The starting design is a 91-residue minibinder of helices and strands, modelled against glyoxylate reductase/hydroxypyruvate reductase from Neoptera, or possibly one domain of it.

Target sequence: MRCIIGNKVLYVAVLFCLSKIACAENMALKKVFIANPSVPRVAYNIFENFVEVITSSGYDRESIIKGLSGANVDALFWAGGVKLDKEILDTAGPQVKVVGTMSAGYNHIDTALLKAKGIVLGNTPRVLDDAVADVALLLAMSASRRYTEGRRHIEEGTWINFFNTQWMLGQDISGSTVGIVGLGNIGQAIAKRLKGFGVAKILYTGHREKPEGKELGAQFVNQDTLNRESDFIFLAAPLTNETNQMCNADFFSKMKKTGIIVNISRGQLIDQAALIKALKDGEIFAAGLDVMDPEPLNRDSELLKLSNVVLTPHIGSATNNTRNAMAELTAKNILRGLGGEEMFTPVKL

Starting binder sequence: MPKISEEMLEKFEKVVETFKEKAREKARKFLEKLKNAEVRKIEFKGKEYSVLIAEDFFLIFDENGKPKWRGKKPGVEEALKAAKLLLEIMQ

Predicted complex (target, then binder):
Amino acid sequence: MRCIIGNKVLYVAVLFCLSKIACAENMALKKVFIANPSVPRVAYNIFENFVEVITSSGYDRESIIKGLSGANVDALFWAGGVKLDKEILDTAGPQVKVVGTMSAGYNHIDTALLKAKGIVLGNTPRVLDDAVADVALLLAMSASRRYTEGRRHIEEGTWINFFNTQWMLGQDISGSTVGIVGLGNIGQAIAKRLKGFGVAKILYTGHREKPEGKELGAQFVNQDTLNRESDFIFLAAPLTNETNQMCNADFFSKMKKTGIIVNISRGQLIDQAALIKALKDGEIFAAGLDVMDPEPLNRDSELLKLSNVVLTPHIGSATNNTRNAMAELTAKNILRGLGGEEMFTPVKL
Amino acid sequence: MPKISEEMLEKFEKVVETFKEKAREKARKFLEKLKNAEVRKIEFKGKEYSVLIAEDFFLIFDENGKPKWRGKKPGVEEALKAAKLLLEIMQ
């Protein structure tokens, strides 16, 4: 008979609630601020019944600050590139204990500040690996086959009406040497795909050799070797003080003249002025960029005038299923953090 | 479905009488909501949890009586479904 056990458990639970009231502790529903009005419905469905949700009226910093003012929230659901800094936290109030960012990278978040305030942070690694790696291959293939130029020829009526065996020549991925800067989750997803494209060799750089590299048949090398030997270079490292502007004029000078660079990580890994010069001078063959510095790219940027660059507007994770999985993981991380449990994917601060 | 007994409510009222005036008022309002609350049990991964369901809120608590979560709920079936979802997330 379970009634006796249930009555004891109920008694303890009610005493616990009464003790909180006696200590003037807040019994109100916890609050989550969603800093983006377009977050997938799945996040709201997960939050339903557990928290009060307040959503920003817009995407910009001003709208976020307006929505946070006086809200006194317990958690922040962060989506987009607006910097989460001291002003944001001060505006959100002293009760913030939990931050979840709907992204794998978190360079837009002041992690030292979060650590100092005892705020836990979660991100969305792994759920976006395949989508981002697909875009890396899209950019590599599009750059190697001069997609932007070919599309323009069709649109402008400059498609030649005779067979010229030297027209629109590109670079093969089959039989090529490929280099991956950073063999984390996304870098590994790229390497796995490259094996299916018949590449001759996969090289990678990073802080240290990784067991996953051996499993993928990838060779750990230094940066100079990677630049000298690679036909394609994929940037998949996070933005850190060490990786900031790492792809500078010297970096490009060590690449093959037929070399292709692909960036799906952060625009700030590349000295963009140096890249523009390398592309203009033919020092490298082409680039494929999903990320740029700044974002949005300035409308007068020289990148927009180059014929040997393929650009996508930071859409690496932009599929229905991937964005839903990222939103779901972010919401679940936040609920665990608010509940005093370790997040599914915490960021070590 | 089990309700909080009159004996248990009397014990809580005695505890509440020891509170300072403002806390006592809040505690009595809380106890008033418990008079018509329902308690349901759910099993999750071989463990038994309890869900106290009041007019405008629910509480999930573990086998030791420790509250896991307080939520906002319009009805019993929604509260039980939400409780299972939360346990899935927290486990």

Every structure and effect described here is predicted, and none rests on a binding measurement.

The binder sits across two surfaces. Its first two helices lay M8, F12, F19 and F30 along a largely hydrophobic helix near the target's N terminus, from N7 to A22. Its fourth strand and third helix bring W69, L86, I89 and M90 to a patch formed by target F50 and the helix carrying target L335 and R336. This design is the first template, and each round mutates the template, which is replaced only when a variant ranks higher.

Round 1 changes W to I at position 69, and the mutation is predicted to be tolerated. The tryptophan hydrogen-bonds to the backbone of target F50 and rests against target F50, L335, L338 and G339, whereas the smaller isoleucine finds no lasting partner. The contacts do not explain why this loss costs so little. The template keeps W69.

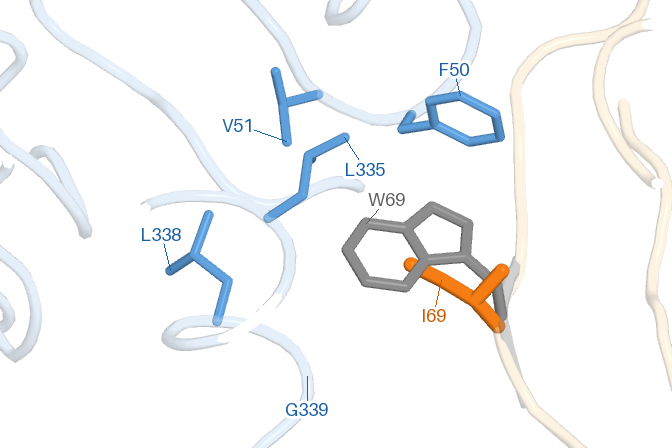
W to I at position 69, with the old side chain in gray, the new one in orange, and target F50, V51, L335, L338 and G339 in blue. Only one of the repeated predictions is pictured each time, with dashes for its possible hydrogen bonds; the discussion ignores those that don't recur across predictions.

Round 2 tries K to D at position 11, in the first helix, and the ranking hardly moves. Both side chains lie against target Y11, and aspartate adds a hydrogen bond to it. A salt bridge between binder K68 and target E341 disappears, which may offset the gain.

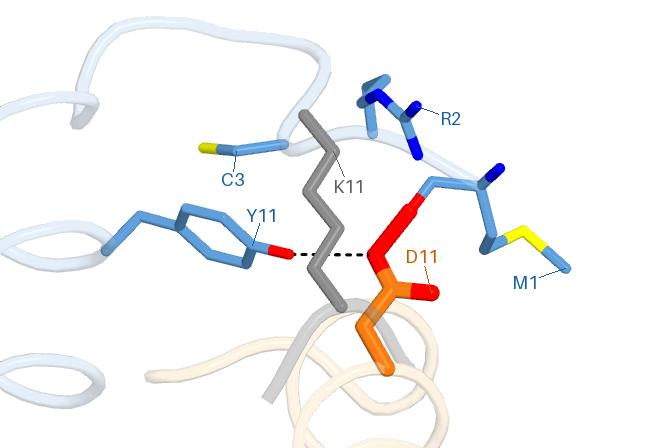
K to D at position 11, with target M1, R2, C3 and Y11.

In round 3, L to F at position 52 ranks level with the template. This second-strand leucine only grazes target L10 and V14, while the larger ring settles against L10. Contacts elsewhere are both gained and lost, and the extra bulk brings no clear benefit.

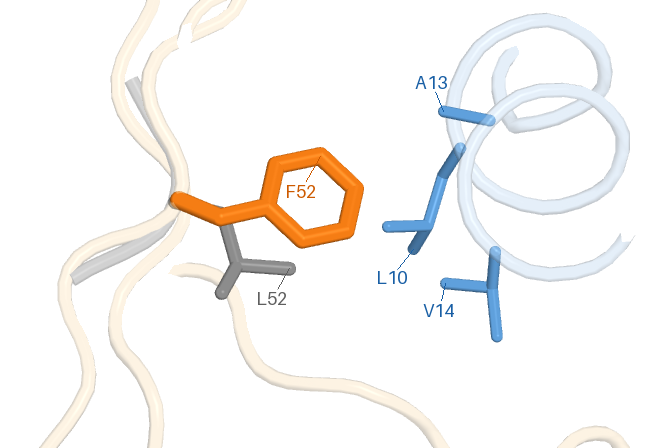
L to F at position 52, with target L10, A13 and V14.

Round 4 combines A to G at position 27, W to F at position 69 and M to F at position 90, and is predicted to be severely damaging. In the template, A27 lies at the edge of target L18 and I21, while W69 and M90 both reach target L335. The variant cannot be placed reliably on the target, so its contacts are unknown. Glycine may loosen the second helix, and phenylalanine lacks tryptophan's hydrogen-bond donor, but no single mutation can be blamed.

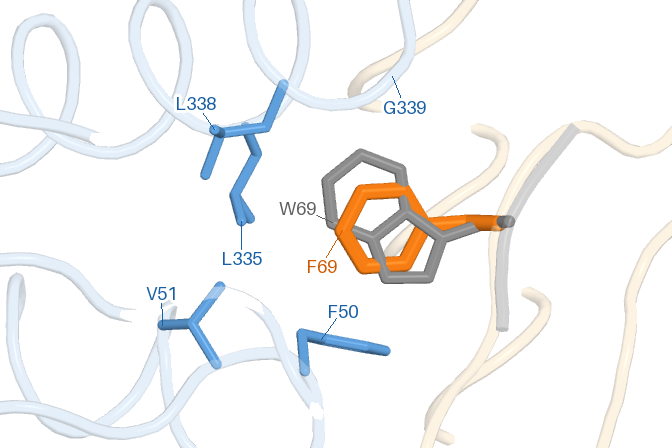
W to F at position 69, with target F50, V51, L335, L338 and G339.

Round 5, D to E at position 62, leaves predicted affinity essentially unchanged. Either acid merely brushes target V9 from a binder loop, so the longer side chain seems to have nothing to gain.

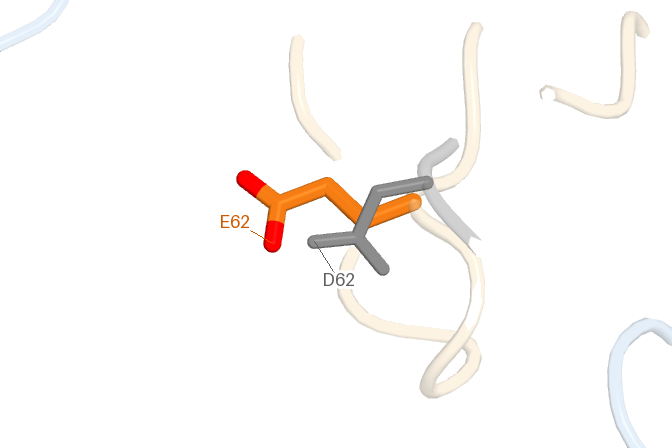
D to E at position 62, with no target residue near enough to be drawn.

Round 6 makes G to Y at position 65, which is predicted to be tolerated. The loop glycine forms a backbone hydrogen bond with target A13. Tyrosine gives that up and leans on target V9 and A13, apparently an even trade. The starting design remains the template.

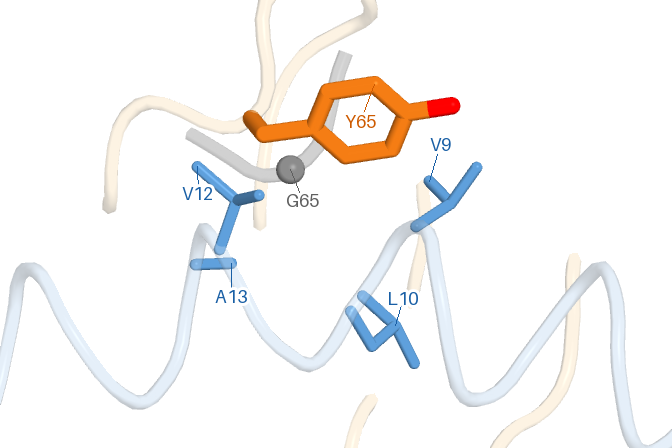
G to Y at position 65, with target V9, L10, V12 and A13.

Round 7 changes L to F at position 85, and predicted affinity increases. From the third helix, leucine scarcely reaches target F50, but phenylalanine meets both F50 and target I46. A larger aromatic side chain probably covers this hydrophobic patch more fully. The mutation is carried forward, although binder K68 loses its salt bridge.

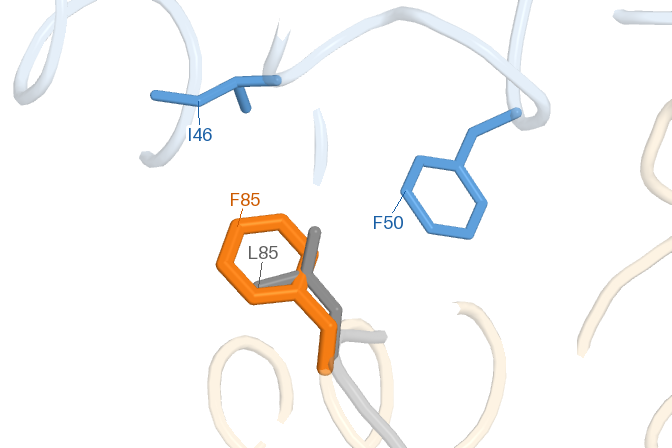
L to F at position 85, with target I46 and F50.

In round 8, R to I at position 70 is predicted to be advantageous. Arginine, on the fourth strand, hydrogen-bonds to the backbone of target M27, whereas isoleucine only skims target M27, L29 and F50. The benefit may come from removing a charge from nonpolar surroundings, or from isoleucine's preference for strands. Among other shifts, binder K68 gains a hydrogen bond to the backbone of target G339. I70 joins F85 in the template.

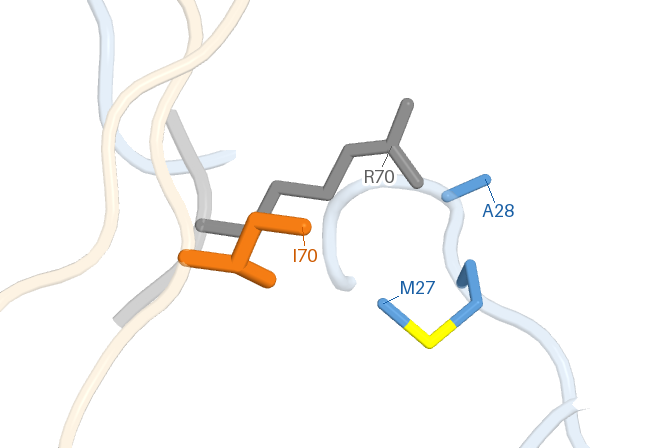
R to I at position 70, with target M27 and A28.

Round 9 brings together L to Y at position 59, P to V at position 67 and F to Y at position 85, and ranks about the same. Position 59 lets go of target A13 and F16, position 67 keeps target F16 but loses V12, and position 85 keeps target F50 but loses I46. New contacts from the binder's helices to target Y11, L15 and L18 may compensate. None of these mutations is kept.

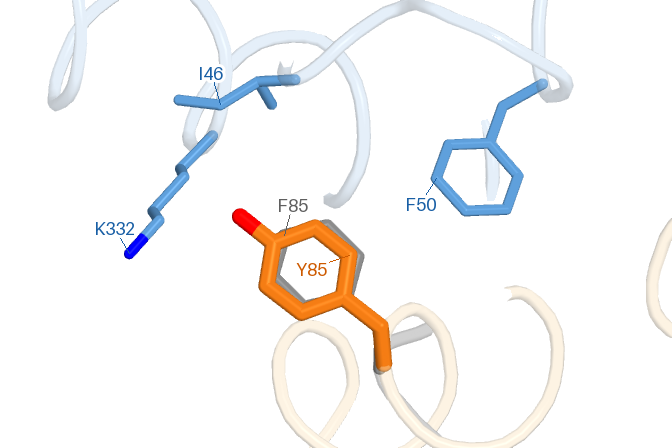
F to Y at position 85, with target I46, F50 and K332.

Round 10 tries L to Y at position 52, and the variant ranks lower. Both residues touch target L10, but with tyrosine, binder V39 and F61 lose target V9 and binder L59 loses target A13. Since phenylalanine is tolerated here, the hydroxyl may be what suits this nonpolar spot poorly, though that comparison involves an earlier template. L52 stays.

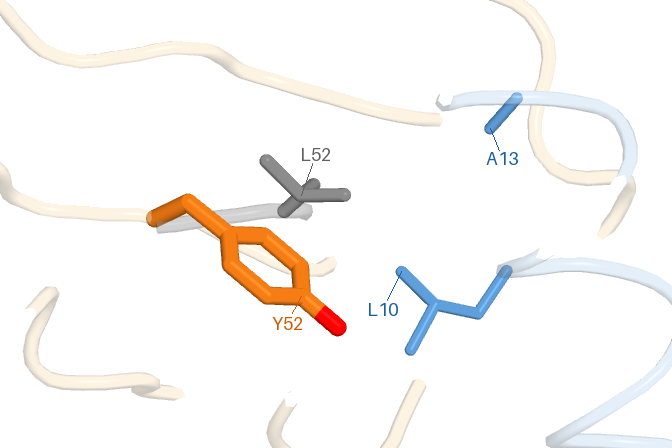
L to Y at position 52, with target L10 and A13.

With F to R at position 30, round 11 is predicted to be neutral. The second-helix phenylalanine contacts target C17 and I21, while arginine contacts target I21 and M27. Its long aliphatic stem plausibly stands in for part of the ring.

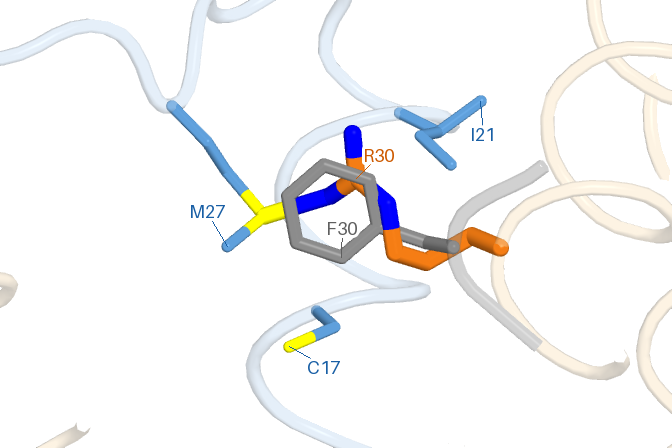
F to R at position 30, with target C17, I21 and M27.

Round 12 makes S to A at position 50 of the binder, and the ranking holds steady. Serine rests against target V9 from the second strand, and alanine only grazes target I5 and V9, suggesting that the hydroxyl contributes little.

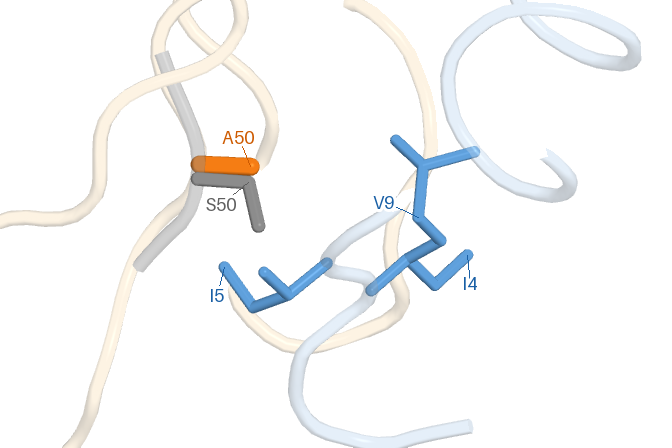
S to A at position 50, with target I4, I5 and V9.

In round 13, I to F at position 70 is predicted to be tolerated. The ring lies against target M27, A28 and L29, a fuller contact than isoleucine makes, yet earns no higher rank. This suggests that losing arginine matters more here than adding hydrophobic surface. The template retains I70.

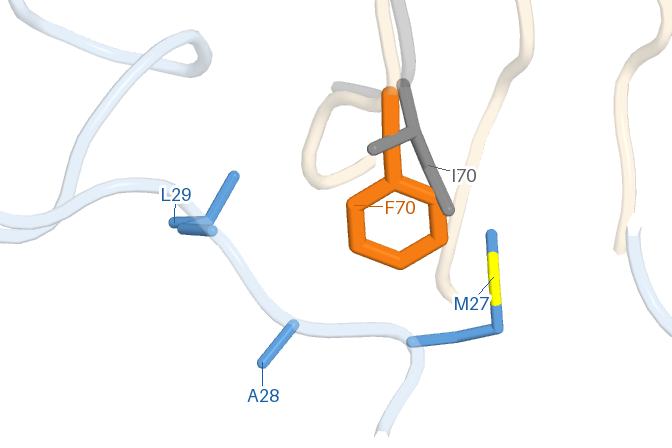
I to F at position 70, with target M27, A28 and L29.

Round 14 combines K to E at position 41, P to Y at position 67 and M to L at position 90, and the variant ranks higher. Lysine on the first strand has no stable partner, whereas glutamate just reaches target R2, a better match of charges. Tyrosine keeps target F16 and loses V12. Leucine gives up target L335 and G339 but stays against R336 and E341, its backbone still hydrogen-bonded to R336. Other binder residues gain contact with target C17 and L18. The credit cannot be divided among the mutations, and all three enter the template.

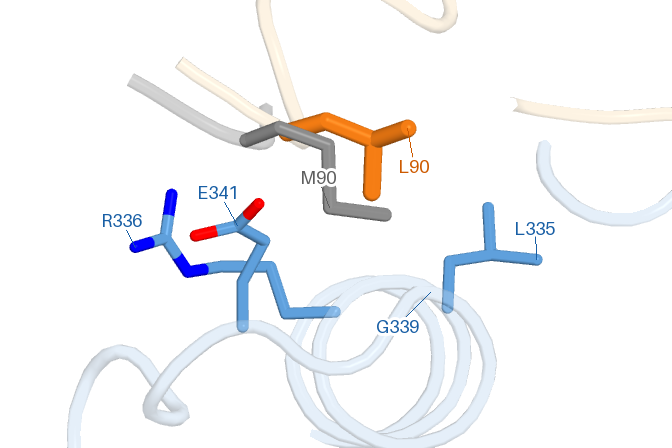
M to L at position 90, with target L335, R336, G339 and E341.

Round 15 changes W to L at position 69, and predicted affinity decreases sharply. Leucine still touches target L338 and G339, but loses L335, F50 and the hydrogen bond to the F50 backbone. Those losses cannot be the whole explanation, because isoleucine loses even more in round 1 without penalty. The present template may depend more on tryptophan, or the two replacements may affect the strand differently. W69 stays.

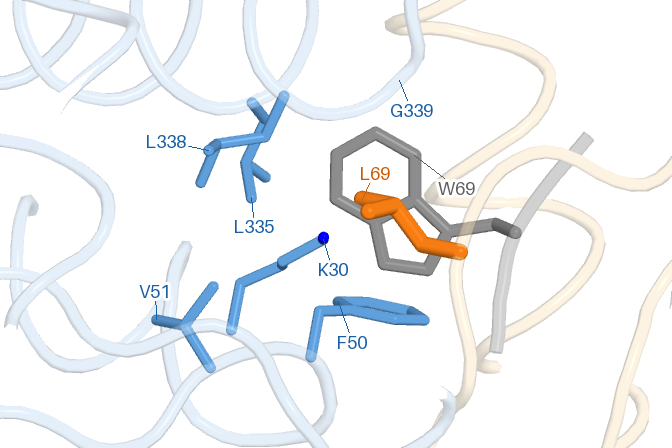
W to L at position 69, with target K30, F50, V51, L335, L338 and G339.

Round 16, F to L at position 12, ranks alongside the template and is not adopted. From the first helix, leucine reaches the same target residues, Y11, V14, L15 and L18, so an aromatic ring appears unnecessary here.

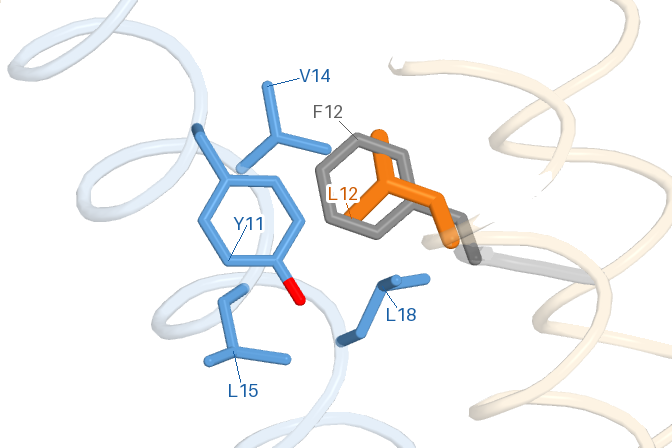
F to L at position 12, with target Y11, V14, L15 and L18.

In round 17, K to S at position 73 is predicted to be advantageous. The loop lysine has no consistent target contact, and serine comes only just within reach of target N49. Around it, however, the backbone of binder K72 gains a hydrogen bond to N49, binder A82 meets N49, and binder I70 meets target A28. The smaller, uncharged residue may let the loop settle closer. The mutation is kept.

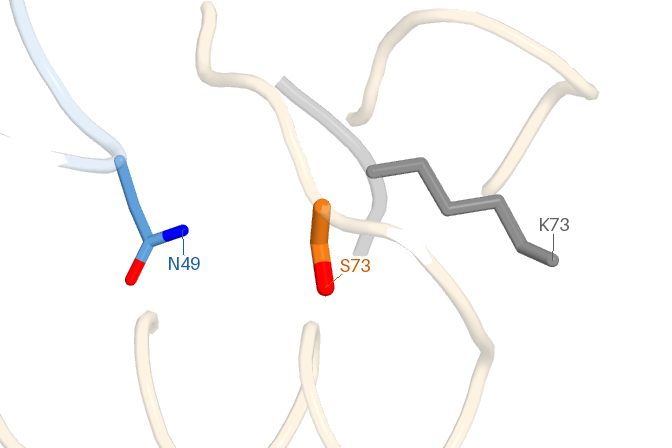
K to S at position 73, with target N49.

This variant is the best overall. It carries E41, Y67, I70, S73, F85 and L90, ranks far above the starting design, and has a confidently predicted interface.

Final binder sequence: MPKISEEMLEKFEKVVETFKEKAREKARKFLEKLKNAEVREIEFKGKEYSVLIAEDFFLIFDENGKYKWIGKSPGVEEALKAAKFLLEILQ

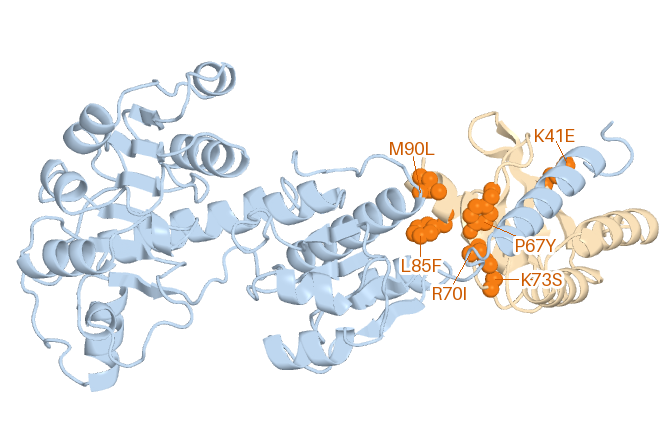
The final complex, with the target in pale blue, the binder in pale orange, and the side chains that differ from the start as orange spheres.

The predictions favor a binder that covers both hydrophobic surfaces of this target. Along the target's N-terminal helix, binder M8, F12, F19, F30, F61 and Y67 supply nonpolar contact, with room for leucine at 12 or arginine at 30. Around target F50 and L335, the favored arrangement is phenylalanine at 85 and tryptophan at 69, supported by aliphatic residues at 86, 89 and 90, the last two hydrogen-bonding through their backbones to target R336.

At the margins, the predictions favor a hydrophobic residue over arginine at 70, and serine over lysine at 73, beside the backbone hydrogen bonds from binder K72 to target N49. Binder E41 and E48 form salt bridges with target R2 in the final model, though neither is tested alone. The changes to avoid are leucine at 69, tyrosine at 52, and the combination of glycine at 27 with phenylalanines at 69 and 90. Added bulk at 52, 65 or in place of I70 brings no predicted gain, even where it makes new contacts.